A minibinder against a nuclear transport factor 2 family protein

The target is a nuclear transport factor 2 family protein from Ferrimonas, with the sequence: MLFSIIAGQAKADIVPEQVEAPSKQIPDAIQLANEYLAALTARDYGKLSRFYSRETKFVDRTAKKTLTGGSDILTFLRRIHVYTLDYSFEVDHAFHSGSLVVYIGTYKYKSRGDLFGKPGQNIELQIPGVTTIEVDLNDREIKTHTDLLDYDTMRDQLAAQ

The starting design is a minibinder of 63 residues: DESFESLKSMSEDELEFFIETYKFLSNILKSDGGGINKKKKKKIRRLAKILLREILYYFIFNN

A model of the two together, with the target as the first chain:
């Protein structure tokens, strides 16, 4: 479950009313997207395969590319993580509208540099991004995963390493 | 890039979602009471710019 930043925690002598929703008030869409994102960043391809269907779309909107279908998506994810040493997504904000969930944060990579033009050395990247997840609550699957990544910042980081 | 297809047009629902996300980021940047450090504010500004560009592309290329 993603950690929420709760305003007013410095006022711990005041019991929060219902500002923090009870667990039954956590939207199902966010719960499902959180589970998916945890499997994604854990690089748990077995669990990931259960979230994908032949209709699932994985979109890099900055690069204007789309993959369709769990088989192609998993092949891609295995390929880009072949040299990954550490992978996480630090979430600053999350919210939803119906079955659409948005995450605003930073993807953090540690990897061998082979895929980034830096063979023979390790690299570290902190890539700001917006990720949106459209879920299918009935089938408990992902309809669309869309990334909007700050590749300019990534390129600047690579140049400085 | 062998497994990727060209990106299709954004739907109206996606557009509304991107606009709402942009408004959310803009409100964070306008807040004077948020103790957001300089690095975090720069990150949010860059993300808002990227998101706005996608919204503008929709209106330019779908009109």
């Amino acid at each position: 479950m993603l950690f929420s930043i709760i305003a007013g925690q410095a006022k711990a002598d005041i019991v929060p009313e219902q500002v923090e929703a009870p667990s039954k008030q956590i939207p199902d869409a966010i719960q499902l997207a959180n589970e998916y994102l945890a499997a994604l960043t854990a690089r748990d391809y077995g669990k990931l395969s259960r979230f994908y269907s032949r209709e699932t779309k994985f979109v890099d909107r900055t690069a204007k590319k789309t993959l369709t279908g769990g088989s192609d998506i998993l092949t891609f994810l295995r390929r880009i993580h072949v040299y990954t040493l550490d992978y996480s997504f630090e979430v600053d904000h999350a919210f939803h509208s119906g079955s659409l969930v948005v995450y605003i944060g930073t993807y953090k990579y540690k990897s061998r540099g082979d895929l980034f033009g830096k063979p023979g050395q390790n690299i570290e990247l902190q890539i700001p991004g917006v990720t949106t997840i459209e879920v299918d609550l009935n089938d408990r699957e992902i309809k669309t995963h869309t990334d909007l990544l700050d590749y300019d910042t990534m390129r600047d980081q690579l140049a400085a390493q | 890039d062998e497994s990727f297809e060209s990106l299709k047009s954004m739907s109206e629902d996606e557009l509304e979602f991107f606009i709402e996300t942009y408004k959310f980021l803009s409100n964070i940047l306008k807040s004077d009471g948020g103790g957001i450090n300089k690095k975090k504010k720069k990150k949010i500004r860059r993300l808002a710019k990227i998101l706005l560009r996608e919204i503008l592309y929709y209106f330019i290329f779908n009109n």

The binder lays two helices across the target's strands. From helix 1, F17, T21, F24, L25 and I28 cover a largely nonpolar surface that includes target H93, F95, L100, V102 and I104. From helix 2, L47, I50 and L51 rest on target P128, V130 and L148, flanked by salt bridges. The binder's N-terminal loop runs beside target K64 and T66, hydrogen-bonded backbone to backbone.

Structures and outcomes alike come from computation, not from an assay. Each step edits the binder and is compared with the baseline, the best design so far.

1. Consider E54K. The glutamate, in helix 2, lies against target R61 and L148 and forms a salt bridge with target K64. The edit is predicted to hurt binding greatly. The variant has no reliable placement, plausibly because it brings a positive charge up to two basic side chains.

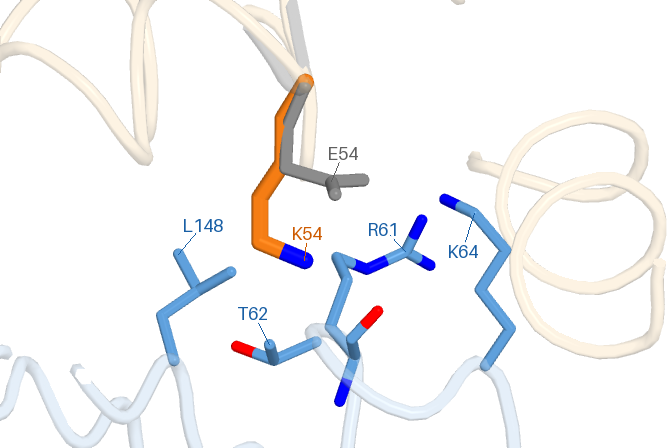
E54K overlaid on the baseline pose, with the old side chain gray, the new one orange, and target R61, K64 and L148 blue. Here and below, any dashes link polar atoms that lie close in one sampled model; the text follows the consensus of the predictions, so the two can differ.

2. I50V shortens a helix 2 side chain that rests on target L148 and D150. Its predicted effect is to weaken binding. No dependable pose emerges, so the cause is uncertain; in this background, the lost methyl group may leave the packing too loose.

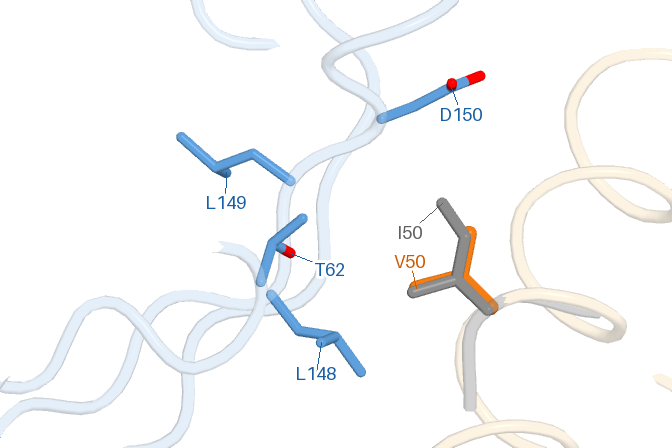
I50V beside target L148 and D150.

3. I50L moves the branch point of that same side chain over target L148 and D150. Here predicted binding improves, and I50L enters the baseline. Leucine keeps both partners, while binder D1 gains a distant salt bridge with target R79. A more comfortable shape is possible, but the local contacts do not explain the gain.

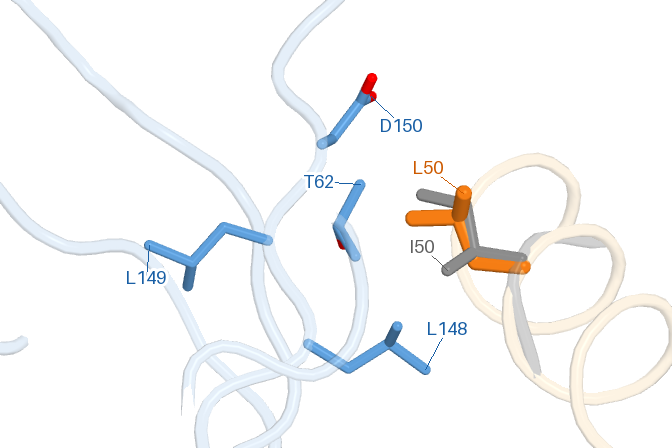
I50L beside target L148 and D150.

4. Take E5A, at a loop residue whose backbone hydrogen-bonds to that of target T66. It is predicted to hurt binding. Alanine only grazes T66, and the bond is gone. Since alanine has the same backbone groups, the acidic side chain may help indirectly, by positioning the loop.

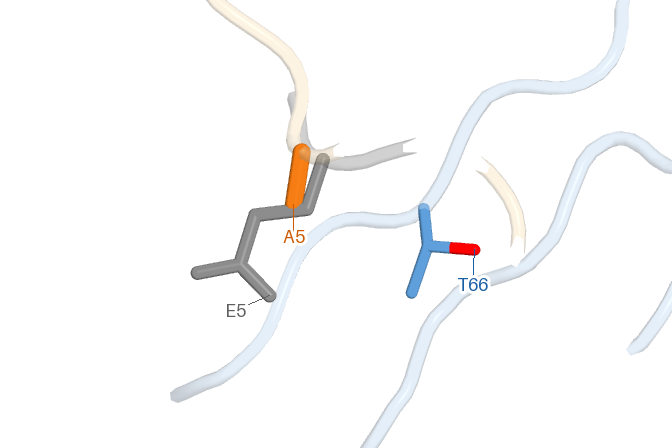
E5A beside target T66.

5. M10Y+F18N+L50F alters the loop and both helices. M10 brushes target R61, F18 leans on it, and L50 meets target L148 and D150. What the edits do to modelled binding is weaken it sharply. No clear pose results. Lost aromatic packing at 18 or crowding at 10 or 50 could each contribute.

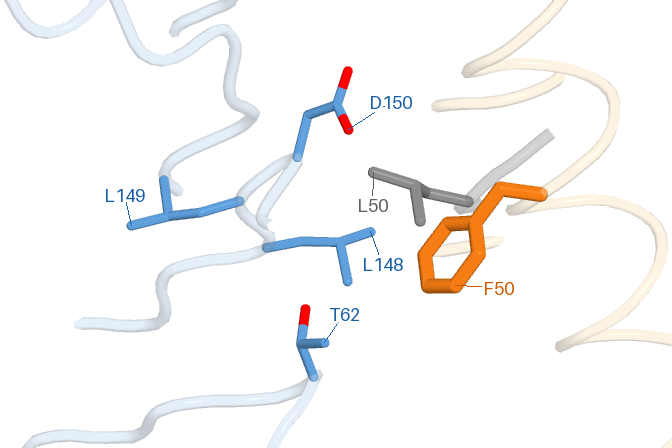
L50F overlaid on the baseline pose, near target L148 and D150.

6. F24I+E54V replaces a helix 1 ring lying on target H93, F95 and I104, along with the glutamate that meets target R61, K64 and L148. With this pair, predicted binding suffers severely. The binder cannot be placed with confidence. Removing an acid from a basic neighborhood is a plausible cause, though the step does not separate the edits.

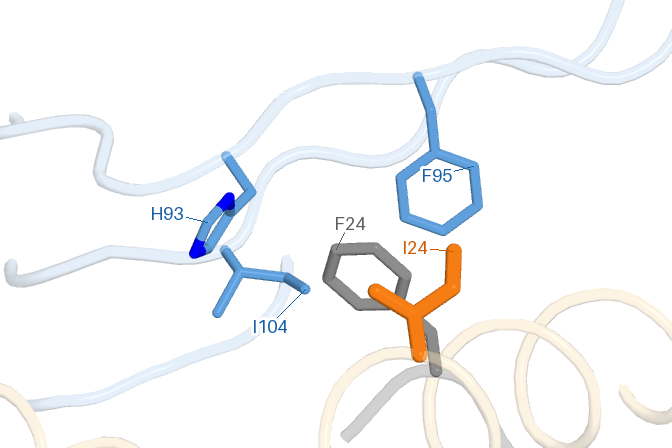
F24I beside target H93, F95 and I104.

7. Turn to D13I+R46L+L50W. D13, in helix 1, skims target L100; R46, in helix 2, pairs with target D150 and hydrogen-bonds to target T153; L50 covers target L148 and D150. The combination is expected to hurt binding badly. It yields no trustworthy pose. Leucine cannot replace arginine's polar bonds, and tryptophan may be too large for its site.

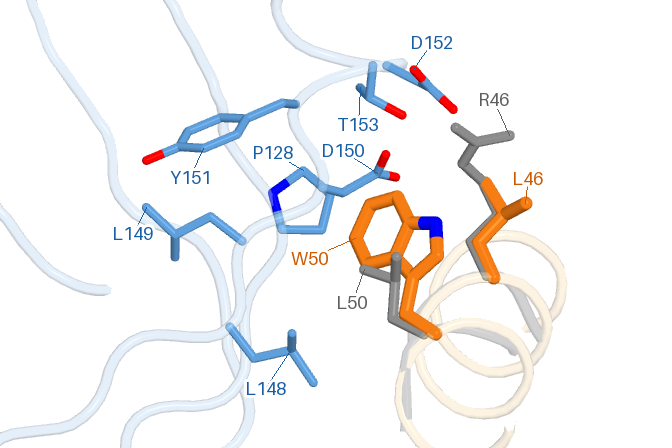
L50W and R46L overlaid on the baseline pose, near target L148, D150 and T153.

8. L7Y+L51F exchanges two leucines for rings. L7, in the loop, nestles against target V59, R61 and K64, with a backbone bond to K64, while L51 in helix 2 touches target L148. The computed effect is to weaken binding greatly. With no settled pose to inspect, crowding at either site remains a conjecture.

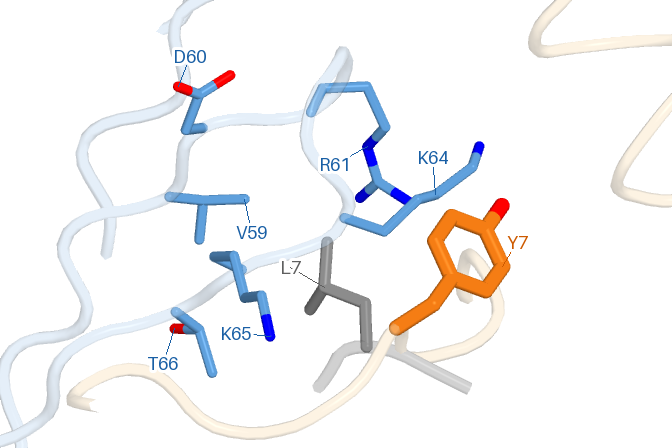
L7Y overlaid on the baseline pose, near target V59, R61 and K64.

9. F17A+F18Y changes neighbors in helix 1. F17 spreads over target S97, L100, V101, V102 and T132, and F18 rests on target R61. In this case predicted binding improves greatly, and both edits join the baseline. Y18 hydrogen-bonds to R61 and lies against it and target L148, while A17 makes only glancing contact. Binder E20 gains target F95 and binder L51 gains target V130; binder T21 and F24 leave F95, and binder I28 leaves target H93. The new hydroxyl may anchor the helix while the smaller residue lets it resettle, but the credit belongs to the pair.

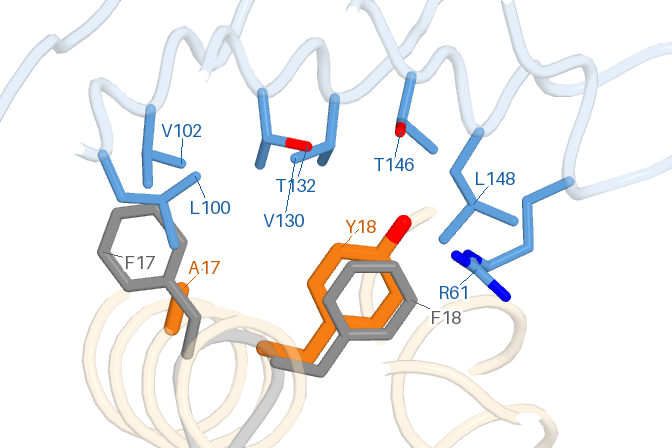
F17A and F18Y among target R61, L100, V102 and L148.

10. Consider L7R+E14R+Y57E. L7 sits against target V59, R61 and K64; E14, in helix 1, forms a salt bridge with R61 and a hydrogen bond with target T146; Y57, in helix 2, just reaches K64. The edits are predicted to hurt binding. R7 finds no lasting partner, R14 lies against T146 and the like-charged R61, and binder F4 loses target K65, L67 and F76. Repulsion and a loosened loop probably outweigh a new salt bridge from binder E54 to target R61.

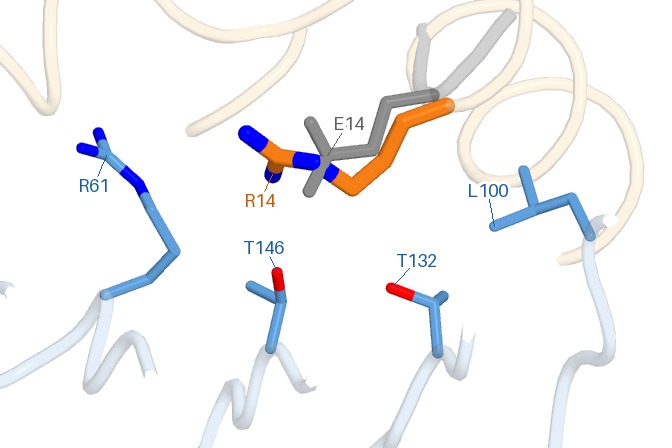
E14R beside target R61 and T146.

11. S6A+L50Y+L51Q alters a loop serine that grazes target K64, and two leucines that between them cover target V130, L148 and D150. What this does to predicted binding is weaken it severely. No convincing pose is found. A bulky ring and a polar amide may both be poor matches for the nonpolar patch around target L148.

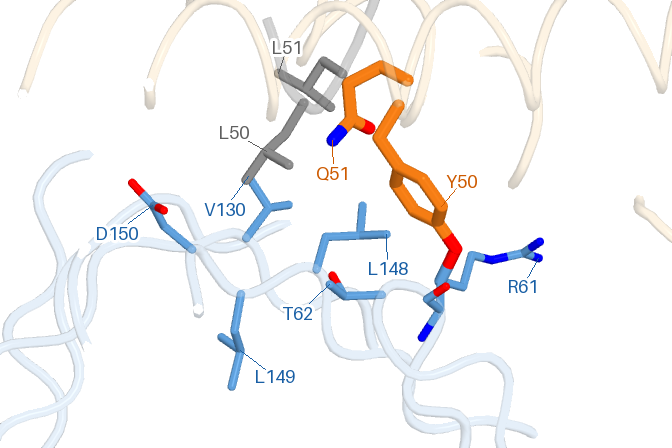
L50Y and L51Q near target V130, L148 and D150.

12. Y18D+F24N+Y57E replaces three aromatic residues: Y18 on target R61 and L148, F24 on target H93 and I104, and Y57 at the fringe of target K64. Here modelled binding suffers heavily. The variant has no reliable placement, and lost nonpolar surface is a likely reason, even though the new acids could in principle pair with nearby bases.

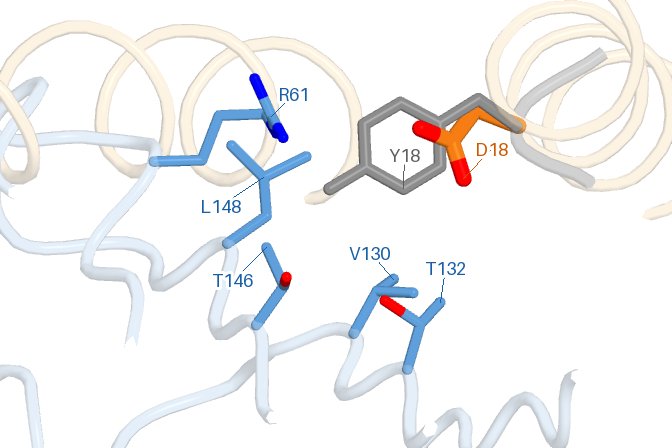
Y18D overlaid on the baseline pose, near target R61, V130 and L148.

13. Take S6Y+F24Y, where S6 scarcely meets target K64 and F24 lies on target H93 and I104. The pair is predicted to leave binding about the same, and the baseline stands. Y6 now rests against K64, and Y24 keeps the old ring's partners. Both sites appear to have room for the added atoms.

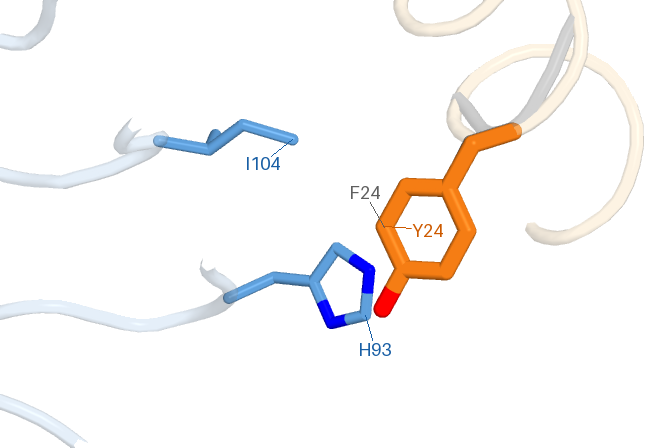
F24Y beside target H93 and I104.

14. E5D shortens the loop residue whose backbone bonds to target T66. Its computed effect is to leave binding much as it is, and it is not kept. Aspartate preserves the bond that alanine lost, consistent with an acidic or polar side chain helping to hold the loop in place.

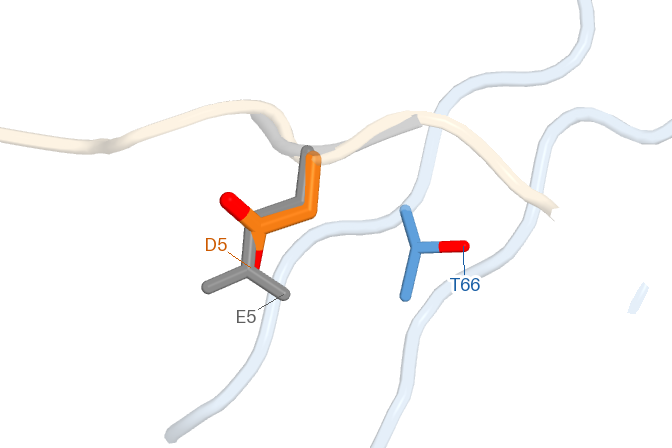
E5D beside target T66.

15. F4Y+E20D+F24Y acts on the loop and helix 1. F4 contacts target K65, L67 and F76, E20 target F95, and F24 target H93 and I104. With these edits, predicted binding is essentially unaffected, and the baseline stays. D20 and Y24 retain their partners, but Y4 has no stable contact, which suggests that packing at 4 is dispensable in this setting.

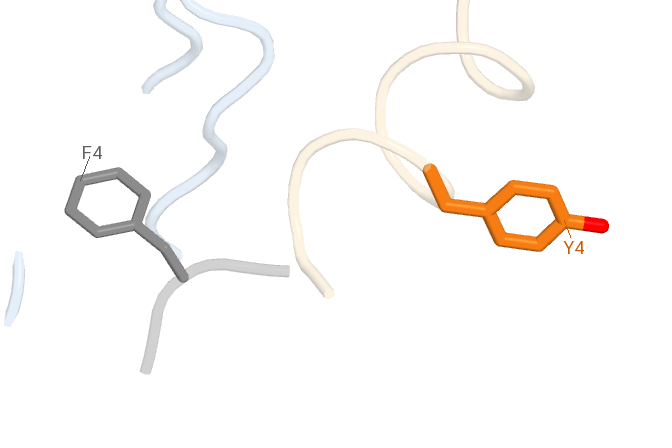
F4Y, with the old binder overlaid on the new pose and no target residue near enough to draw.

16. Turn to T21S+K43D+L50V. T21, in helix 1, touches target I104. K43, in helix 2, pairs with target D92, hydrogen-bonds to target T106 and lies on target P128, while L50 meets target L148 and D150. The set is predicted to help binding and becomes part of the baseline. S21 and V50 keep their partners, and D43 keeps only P128. Binder M10, A17 and Y18 gain packing on target R61, V102 and V130 respectively, while binder L25 leaves I104 and binder E54 loses its salt bridge with target K64. Smaller side chains may let the helices reseat together. Valine at 50 fared worse than isoleucine in step 2, so its effect may depend on context or be offset by the other edits.

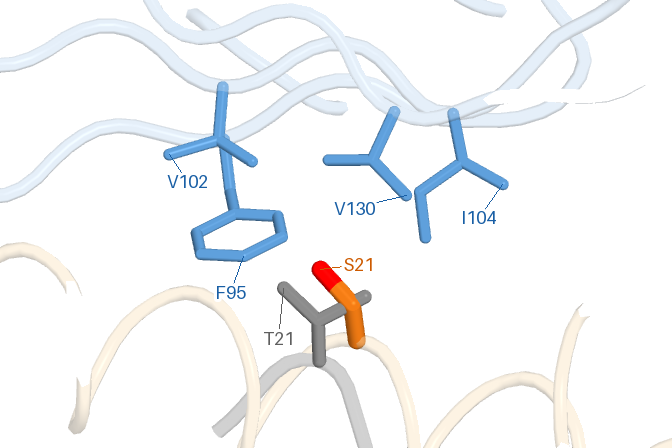
T21S among target F95, V102, I104 and V130.

17. F4Y+D43I changes the loop ring resting on target K65 and the aspartate resting on target P128. What the pair does to expected binding is weaken it. Both new residues keep those partners, and binder E5 gains packing against target T66, so the contacts do not account for the decline.

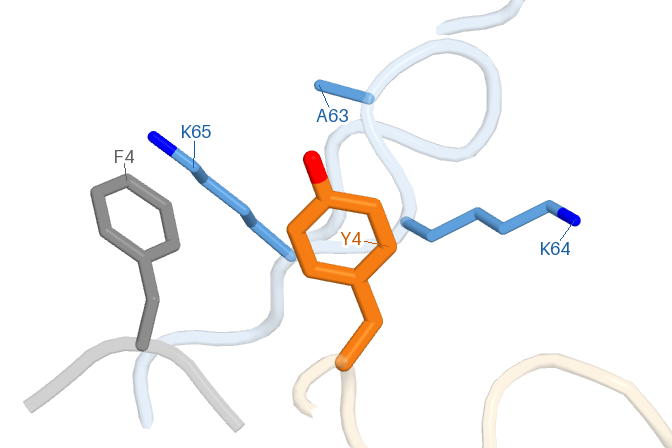
F4Y, with the old binder overlaid on the new pose, near target A63, K64 and K65.

18. S6A removes the hydroxyl from a loop residue in faint contact with target K64. Here computed binding is practically unaffected, and the edit is not carried forward. Alanine touches K64 just as lightly, so the hydroxyl seems to contribute little.

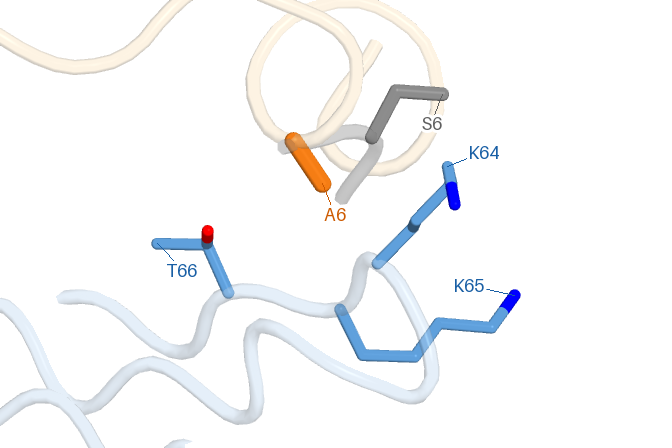
S6A beside target K64, K65 and T66.

19. Consider E20T+F24I in helix 1, where E20 leans on target F95 and F24 on target H93 and I104. The pair is predicted to make little difference to binding, and the baseline holds. T20 keeps F95, I24 reaches H93, F95 and I104, and binder I28 regains H93. A branched nonpolar residue can apparently stand in for the ring, which points toward E54V as the likelier trouble in step 6, although the backgrounds differ.

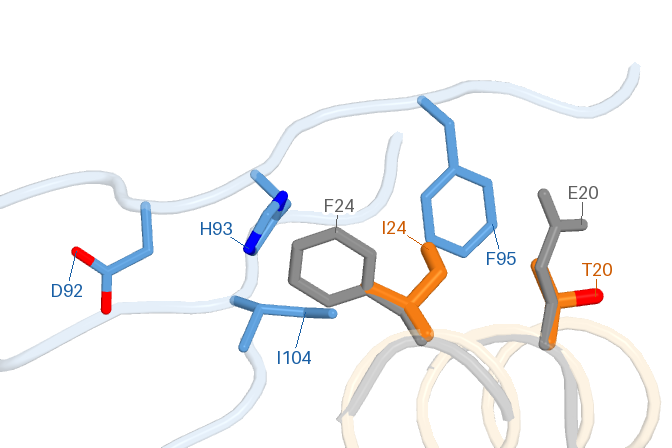
F24I and E20T near target H93, F95 and I104.

The best design overall is the baseline set in step 16, which differs from the start by F17A+F18Y+T21S+K43D+I50V. It is predicted to bind far better than the starting design, with a confidently modelled interface. Its sequence is: DESFESLKSMSEDELEAYIESYKFLSNILKSDGGGINKKKKKDIRRLAKVLLREILYYFIFNN

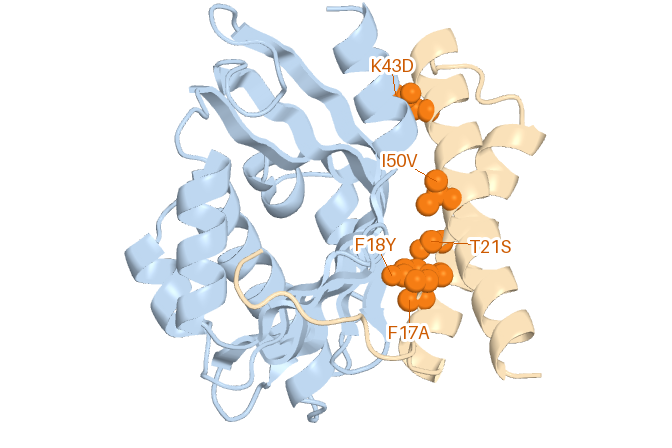
The whole final complex, with the target pale blue, the binder pale orange and the side chains that differ from the start as orange spheres.

The predictions favor a binder organized around target R61 and the neighboring nonpolar patch at V130 and L148. Binder Y18 offers both a hydrogen bond and an aromatic face there, and acids at binder 14 and 54 suit the basic surroundings. Leucines at binder 7, 47 and 51 and a modest aliphatic residue at 50 supply close packing, with the choice between leucine and valine at 50 apparently depending on the rest of the design. Around this core, binder E2, K40 and R46 form salt bridges with target R79, D92 and D156 respectively.

Over target V102 and I104, the favored design has small residues at binder 17 and 21, though each arrived in company with other edits, as did Y18 and D43. Binder position 24 accepts phenylalanine, tyrosine or isoleucine, positions 6 and 20 are permissive, and position 5 does better with an acid than with alanine. The predictions argue against positive charge near target R61 and K64. On the less direct evidence of combined edits, they also discourage large rings at binder 7, 50 and 51, and small polar side chains in place of the packing residues at 18, 24 and 51.